Target, the flagellar protein FliT from Clostridium gasigenes: MNLREILEKYKSVSLDLIKEIREEANTEELMKKRQQLLNKIVEIDLSKEEKIKIGKEFDILNLEKEVKEVIEEEQRKVKEEIRKITMKKQANRGYGANLNSINFFNTKV
Starting binder, an antibody Fv with a heavy chain (HC) and a light chain (LC), each numbered in sequence from its own first residue: VH: QVQLVQSGAEVKKPGASVKVSCKASGYDFDDLDIHWVRQAPGQGLEWMGRIFPDDGSTKYAPRLQDRVTMTRDTSTSTVYMELSSLRSEDTAVYYCASIEFSPSYWGQGTTVTVSS VL: DVVMTQSPLSLPVTLGQPASISCKSSQSLLHRYGPQQLNWFQQRPGQSPRRLIYQASKRAPGVPDRFSGSGSGTDFTLKISRVEAEDVGVYYCLQSSVTRWLFGQGTRLEIK
All structures and binding outcomes here are computed estimates, not measurements, and only experiments could confirm them.

### Design 1: LC positions 33 and 98

Could I trouble you to assess whether LC Tyr33→Trp with LC Val98→Lys turns the starting binder into a better or a worse one?

Result: Neither; it is predicted to stay comparable, so the starting design remains the best design so far. Tyr33, in CDR-L1, lies against the target's Asn62, Leu63 and Glu66, and its backbone hydrogen-bonds to Lys11. Trp33 keeps that bond, reaches Leu15 and Asp59 as well, and hydrogen-bonds to Glu66. In CDR-L3, Lys98 holds the same contacts with Val13 and Asp16 as Val98 did. One aromatic residue replacing another probably explains why so little shifts at position 33.

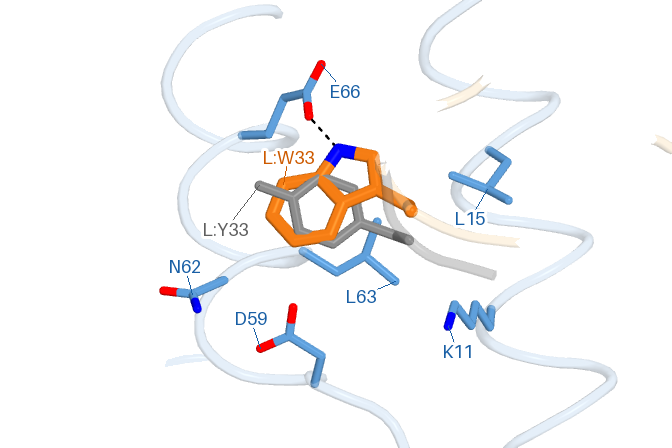
Close-up of LC Tyr33→Trp, with the old side chain gray, the new one orange and target residues Lys11, Leu15, Asp59, Asn62, Leu63 and Glu66 blue. Dashes in these pictures mark polar contacts in a single prediction; the description keeps to bonds found in a majority of the models.

### Design 2: HC positions 52 and 55

Is the variant with HC Phe52→Leu and HC Asp55→Gly worth synthesizing if the goal is tighter predicted binding?

Result: No, it probably binds far worse, and the starting design is kept. Both residues sit in CDR-H2. Phe52 rests on the target's Glu29 and Lys33, while Asp55 forms a salt bridge with Lys32 and a hydrogen bond with Gln36. The variant has no dependable predicted placement on the target, so its new contacts cannot be read. The likely cost is an aromatic ring, a negative charge facing lysine, or both; this pair cannot say which.

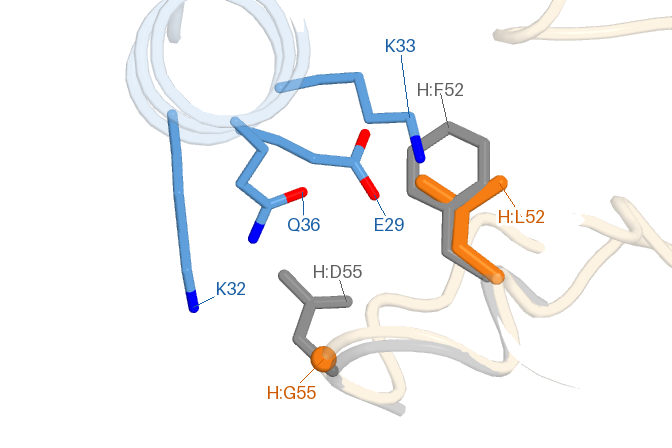
Close-up of HC Phe52→Leu and Asp55→Gly, the variant laid onto the earlier design's pose, with target residues Glu29, Lys32, Lys33 and Gln36.

### Design 3: HC positions 57 and 103

Would HC Ser57→Ala with HC Pro103→Val strengthen how the binder grips the target?

Result: Yes, it is predicted to strengthen binding, and this becomes the best design so far. Ser57, in CDR-H2, only grazes the target's Glu29, whereas Ala57 settles against it. Position 103, in CDR-H3, has no lasting target contact before or after. Elsewhere, HC Asp33 gains a salt bridge with Lys33 and HC Phe101 reaches Glu8, while HC Asp31 loses its bond to the backbone of Met1. The gain belongs to the pair, and the contacts don't divide it.

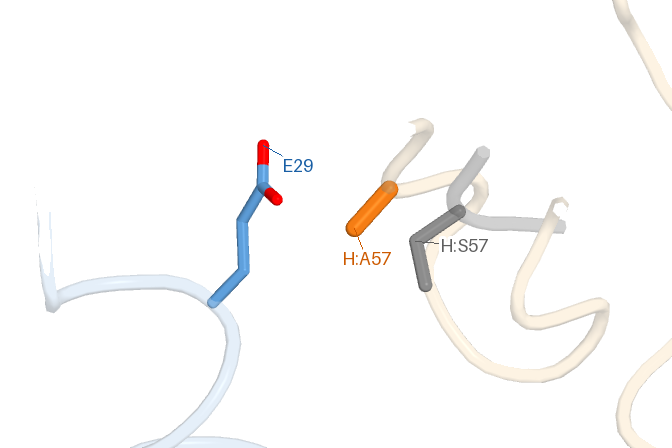
Close-up of HC Ser57→Ala, with target residue Glu29.

### Design 4: LC position 32

Characterise the predicted binding outcome of LC Arg32→Tyr.

Result: Severely impaired binding, by prediction; the best design so far stays as it was. Arg32, in CDR-L1, touches the target's Glu66 only lightly. With Tyr32 the model finds no trustworthy placement, so there are no new contacts to compare. Tyrosine is uncharged, and losing a positive charge beside an acidic residue may be part of the problem.

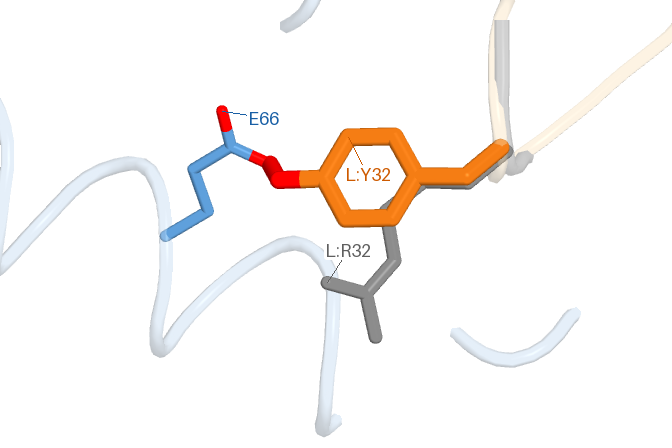
Close-up of LC Arg32→Tyr, with target residue Glu66.

### Design 5: LC position 99

Would the LC Thr99→Leu variant be preferred over the best design so far for engaging the target?

Result: No, the existing design is predicted to bind better, and it is retained. Thr99, in CDR-L3, lies against the target's Asp16 and Leu30, with a backbone hydrogen bond to Asp16. Leu99 keeps Leu30 but swaps Asp16 for Glu20, and the backbone bond goes. LC Tyr33 also loses its contacts with Lys11 and Leu15 and its hydrogen bond to the backbone of Asn62. A greasy side chain is probably a poor match for these acidic neighbours.

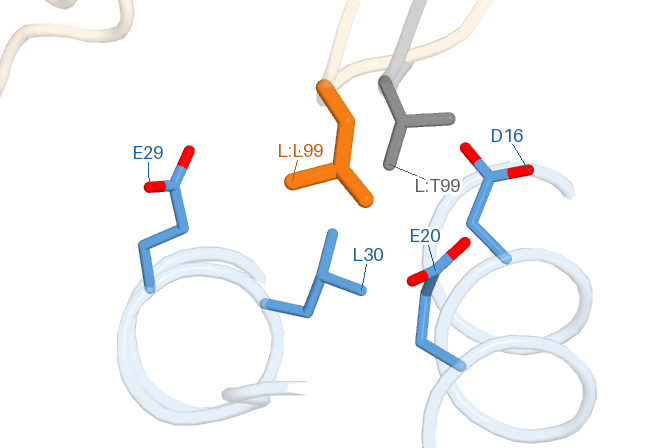
Close-up of LC Thr99→Leu, with target residues Asp16, Glu20, Glu29 and Leu30.

### Design 6: HC position 55

Could I trouble you to assess whether HC Asp55→Ser makes a better or a worse binder?

Result: A better binder, by prediction, and the new best design so far. In the design it starts from, Asp55 in CDR-H2 has only light contact with the target's Lys32 and Gln36, and Ser55 has the same. The one notable gain is distant: the side chain of LC Thr99 now hydrogen-bonds to Asp16. The local contacts don't explain the improvement, though they do suggest that the negative charge was contributing little here.

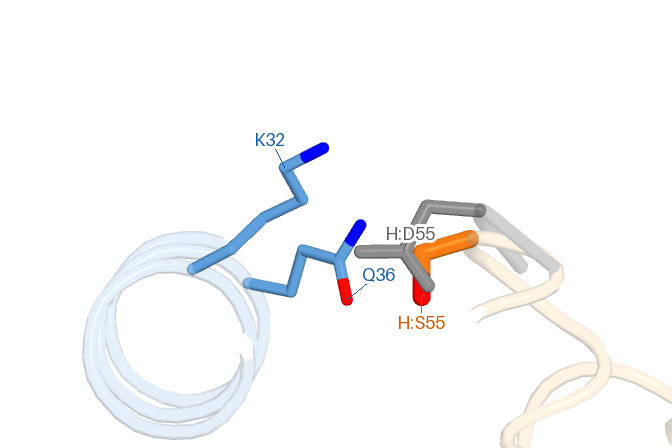
Close-up of HC Asp55→Ser, with target residues Lys32 and Gln36.

### Design 7: HC position 102 and LC position 32

Is the variant with HC Ser102→Thr and LC Arg32→Lys worth synthesizing if the goal is tighter predicted binding?

Result: Probably not; predicted binding looks about unchanged, and the best design so far is kept. HC position 102, in CDR-H3, has no stable target contact with either residue. In CDR-L1, Arg32 lightly touches the target's Asp59, Asn62 and Glu66, while Lys32 rests more firmly on Glu66. Against that, LC Tyr33 loses its contacts with Lys11 and Leu15. Lysine keeps arginine's positive charge, which may be why this exchange is tolerated.

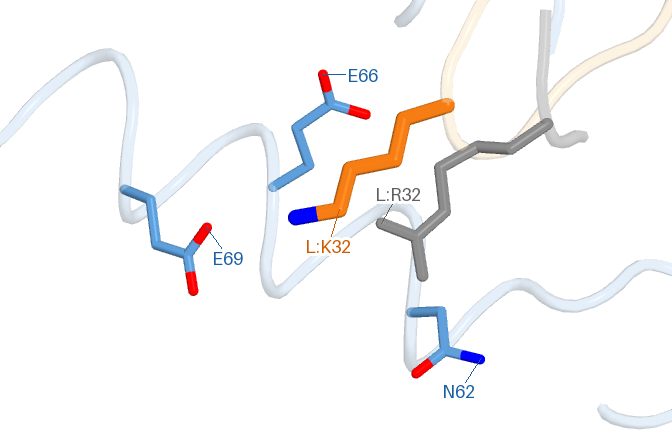
Close-up of LC Arg32→Lys, with target residues Asn62, Glu66 and Glu69.

### Design 8: HC position 27 and LC position 99

Would HC Tyr27→Phe with LC Thr99→Leu strengthen how the binder grips the target?

Result: No, it is predicted to weaken the grip, and the best design so far stands. HC Tyr27, in CDR-H1, merely brushes the target's Met1, and Phe27 loses even that. LC Thr99 holds Asp16 through both backbone and side chain. Leu99 keeps the backbone bond and leans on Asp16 and Glu20, but its side chain cannot hydrogen-bond. That is a plausible cost, although Phe27 may share the blame.

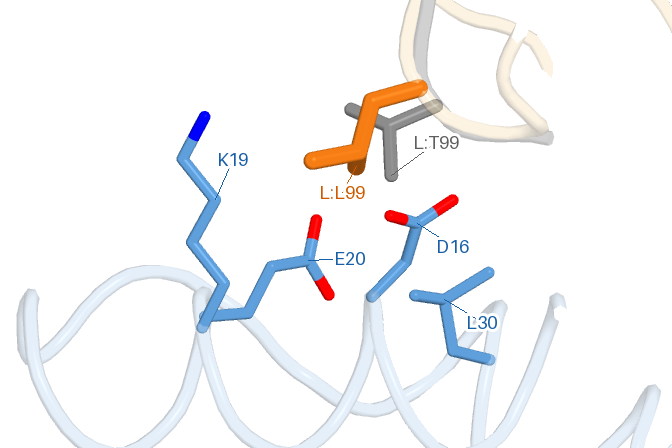
Close-up of LC Thr99→Leu, with target residues Asp16, Lys19, Glu20 and Leu30.

### Design 9: HC position 52 and LC position 32

Characterise the predicted binding outcome of HC Phe52→Leu with LC Arg32→Lys.

Result: Severely impaired binding, by prediction; nothing is carried forward. HC Phe52 lies on the target's Leu30 and Lys33, and Leu52 keeps no stable contact with either. LC Lys32 only grazes Glu66, and LC Tyr33 again loses Lys11 and Leu15. Since LC Arg32→Lys also featured in a pair that came out about level, suspicion falls on the lost aromatic ring, though no design tests it alone.

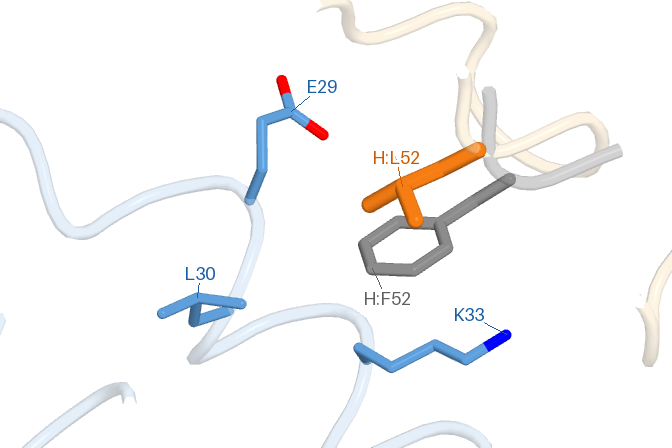
Close-up of HC Phe52→Leu, with target residues Glu29, Leu30 and Lys33.

### Design 10: HC positions 31 and 100

Would the variant with HC Asp31→Asn and HC Glu100→Thr be preferred over the best design so far for engaging the target?

Result: Yes, it is predicted to bind better, and it becomes the best design so far. In CDR-H1, Asp31 touches the target's Met1 and pairs with Lys40; Asn31 keeps Met1, adds Leu37 and hydrogen-bonds to Gln36. In CDR-H3, Glu100 gives up a salt bridge with Lys9, and Thr100 hydrogen-bonds to Glu8 instead. HC Asp28 also gains a bond to the backbone of Met1. Less negative charge near Glu8 may help, but the two changes are not separated.

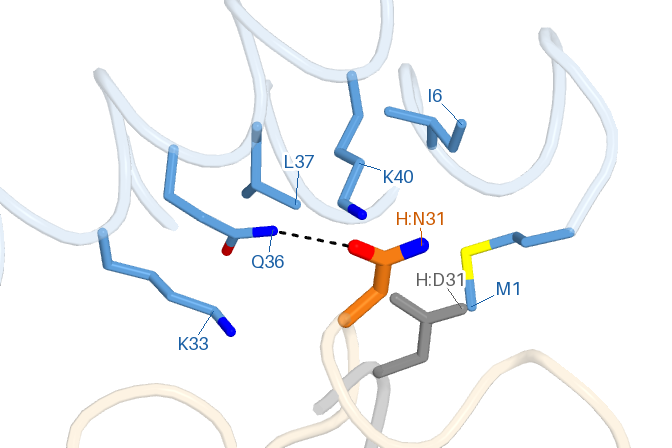
Close-up of HC Asp31→Asn, with target residues Met1, Ile6, Lys33, Gln36, Leu37 and Lys40.

### Design 11: HC position 105 and LC position 33

Could I trouble you to assess whether HC Tyr105→Phe with LC Tyr33→Arg makes a better or a worse binder?

Result: A far worse binder, by prediction, so the best design so far is unchanged. HC Tyr105, in CDR-H3, lightly touches the target's Glu5, and Phe105 does not. LC Tyr33 rests on Asn62 and Glu66; Arg33 stays there and adds a salt bridge with Glu66. Those local gains don't explain the drop. Bonds are lost elsewhere, from HC Thr100 to Glu8 and from LC Ser97 to Asp16, and the missing aromatic ring may also matter.

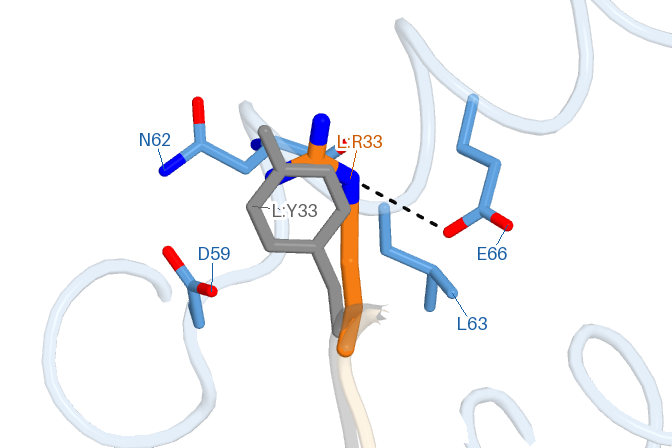
Close-up of LC Tyr33→Arg, with target residues Asp59, Asn62, Leu63 and Glu66.

### Design 12: HC position 102

Is the HC Ser102→Arg variant worth synthesizing if the goal is tighter predicted binding?

Result: No, it probably binds far worse, and the best design so far is kept. Ser102, in CDR-H3, now hydrogen-bonds to the target's Glu8 through both backbone and side chain. Arg102 keeps no stable target contact, despite a charge opposite to Glu8's. HC Thr100 loses its bond to Glu8 too, and HC Asp28 leaves Met1 for Lys40. Arginine is probably too bulky for a spot that serine fits.

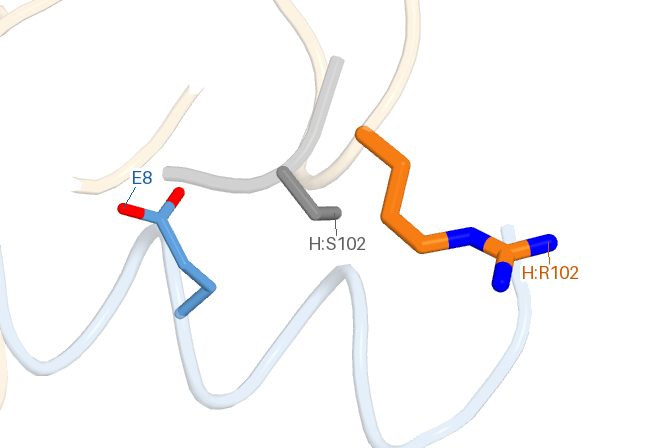
Close-up of HC Ser102→Arg, with target residue Glu8.

### Design 13: HC position 98 and LC position 28

Would HC Ser98→Ile with LC Ser28→Thr strengthen how the binder grips the target?

Result: No, it is predicted to weaken the grip greatly, and the best design so far remains. HC Ser98, in CDR-H3, sits lightly beside the target's Lys9, while LC Ser28, in CDR-L1, has no stable target contact. The variant gets no reliable predicted placement, so its contacts cannot be judged. A larger, greasy residue at HC position 98 is the likelier difficulty, but the pair leaves that open.

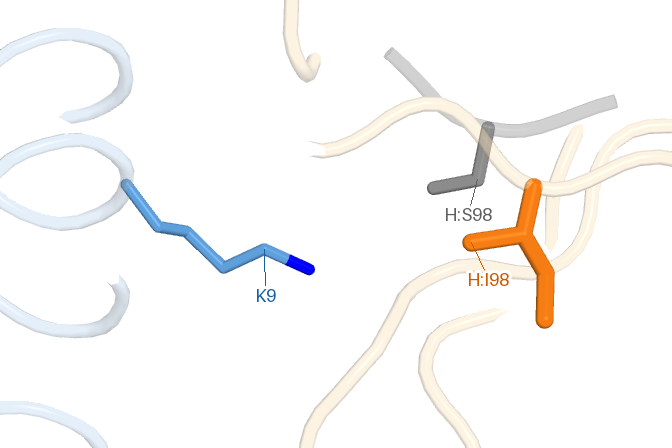
Close-up of HC Ser98→Ile, with target residue Lys9.

### Design 14: LC position 34

Characterise the predicted binding outcome of LC Gly34→Ile.

Result: Severely impaired binding, by prediction; the change is not kept. Gly34, in CDR-L1, just touches the target's Lys11 and Leu15, and Ile34 presses against both. Yet across the interface HC Asp33 loses Lys9, HC Thr100 loses its bond to Glu8, and HC Phe101 loses Lys11. The added bulk probably disturbs how the rest of the binder sits, outweighing the extra local contact.

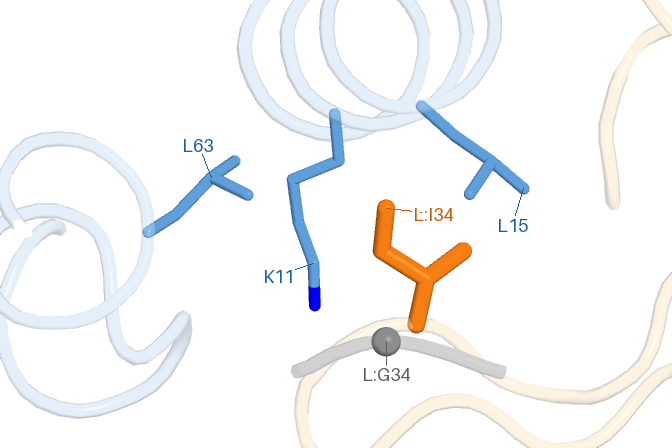
Close-up of LC Gly34→Ile, with target residues Lys11, Leu15 and Leu63.

### Design 15: HC position 101

Would the HC Phe101→Glu variant be preferred over the best design so far for engaging the target?

Result: No, the existing design is predicted to bind better, and it stays. Phe101, in CDR-H3, covers the target's Glu8, Lys11 and Ser12, and its backbone hydrogen-bonds to Glu8. Glu101 touches only Glu8 and loses the backbone bond. Two negative charges side by side probably repel, and the aromatic contact is gone as well.

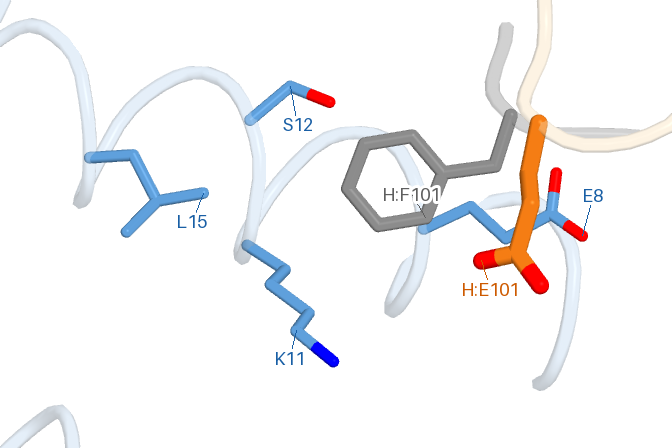
Close-up of HC Phe101→Glu, with target residues Glu8, Lys11, Ser12 and Leu15.

### Design 16: HC position 54

Could I trouble you to assess whether HC Asp54→Asn makes a better or a worse binder?

Result: Neither; it is predicted to stay comparable, and the best design so far is retained. Asp54, in CDR-H2, forms a salt bridge with the target's Lys33 and rests on Gln36. Asn54 still rests on Gln36 and holds Lys33 by a hydrogen bond. A polar side chain that can still engage the lysine may be enough here, even without the charge.

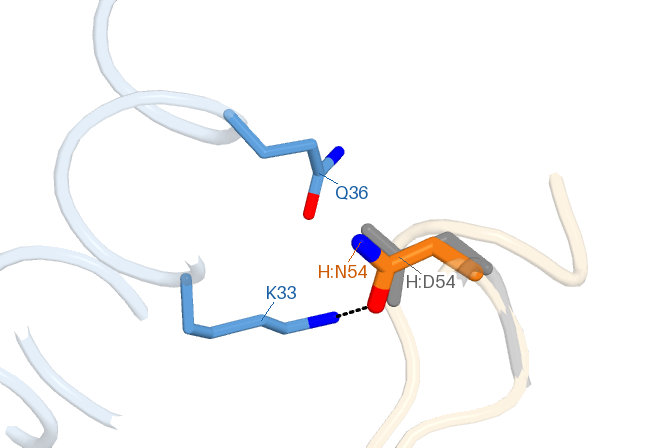
Close-up of HC Asp54→Asn, with target residues Lys33 and Gln36.

### Design 17: HC positions 98 and 101

Is the variant with HC Ser98→Leu and HC Phe101→Trp worth synthesizing if the goal is tighter predicted binding?

Result: No, it probably binds far worse, and the best design so far is not replaced. Both positions are in CDR-H3: Ser98 lightly touches the target's Lys9, and Phe101 covers Glu8, Lys11 and Ser12. The variant has no dependable predicted placement, so the contacts offer no explanation. Both new side chains are larger, and crowding is a reasonable guess, with neither singled out.

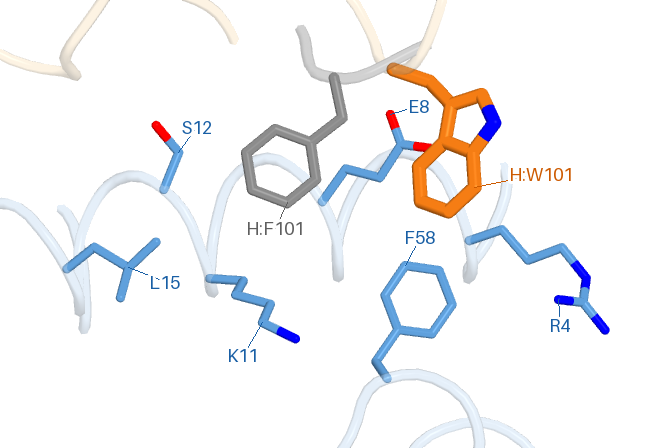
Close-up of HC Phe101→Trp, the variant laid onto the earlier design's pose, with target residues Arg4, Glu8, Lys11, Ser12, Leu15 and Phe58.

### Which design finishes as the best?

Result: The one reached with HC Asp31→Asn and Glu100→Thr, which also carries HC Ser57→Ala, Pro103→Val and Asp55→Ser. It is predicted to bind far better than the starting design, though its modelled interface earns only moderate confidence.

Final binder: VH: QVQLVQSGAEVKKPGASVKVSCKASGYDFDNLDIHWVRQAPGQGLEWMGRIFPDSGATKYAPRLQDRVTMTRDTSTSTVYMELSSLRSEDTAVYYCASITFSVSYWGQGTTVTVSS VL: DVVMTQSPLSLPVTLGQPASISCKSSQSLLHRYGPQQLNWFQQRPGQSPRRLIYQASKRAPGVPDRFSGSGSGTDFTLKISRVEAEDVGVYYCLQSSVTRWLFGQGTRLEIK

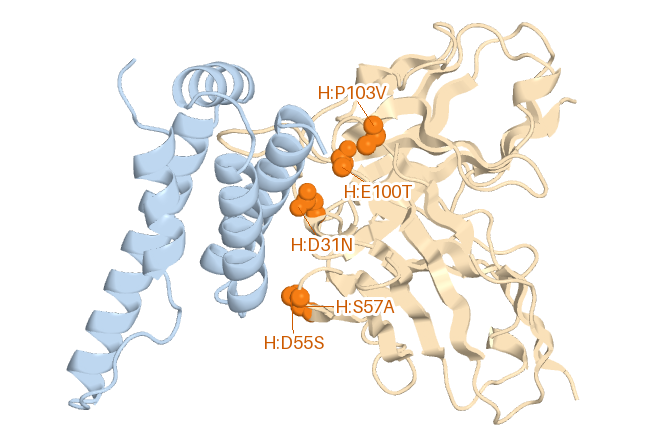
The whole final complex, with the target pale blue, the binder pale orange and the side chains that differ from the start shown as orange spheres.

### What does this target want from a binder?

Result: The predictions favor a heavy chain that sets aromatic side chains among the target's charged helix residues. Phe at HC position 101 covers Glu8, Lys11 and Ser12, and Glu there is predicted to be worse. Phe at HC position 52 rests on Leu30 and Lys33; Leu fared badly both times, though always with a second change.

Around these, small or polar side chains look best. HC position 102 favors Ser beside Glu8 and disfavors Arg. HC position 54 accepts Asp or Asn facing Lys33, and Ser is predicted to improve on Asp at HC position 55. Asn31, Thr100 and Ala57 on the heavy chain belong to improved designs, but each arrived with a partner. Large greasy residues at HC position 98 appear only in failing pairs, so keeping Ser is the cautious choice.

On the light chain, position 32 favors a positive charge near Glu66 and Glu69: Tyr is predicted to be far worse, while Lys came out level in one pair. Position 33 seems to want an aromatic residue, position 34 favors glycine over bulky Ile, and position 99 favors Thr, which can hydrogen-bond to Asp16 and Glu20, over Leu.

Above all, the predictions favor avoiding bulk where the fit is close and negative charge beside Glu8. An added local contact is no guarantee: Ile34 and Arg33 on the light chain both gained some, in designs predicted to bind far worse.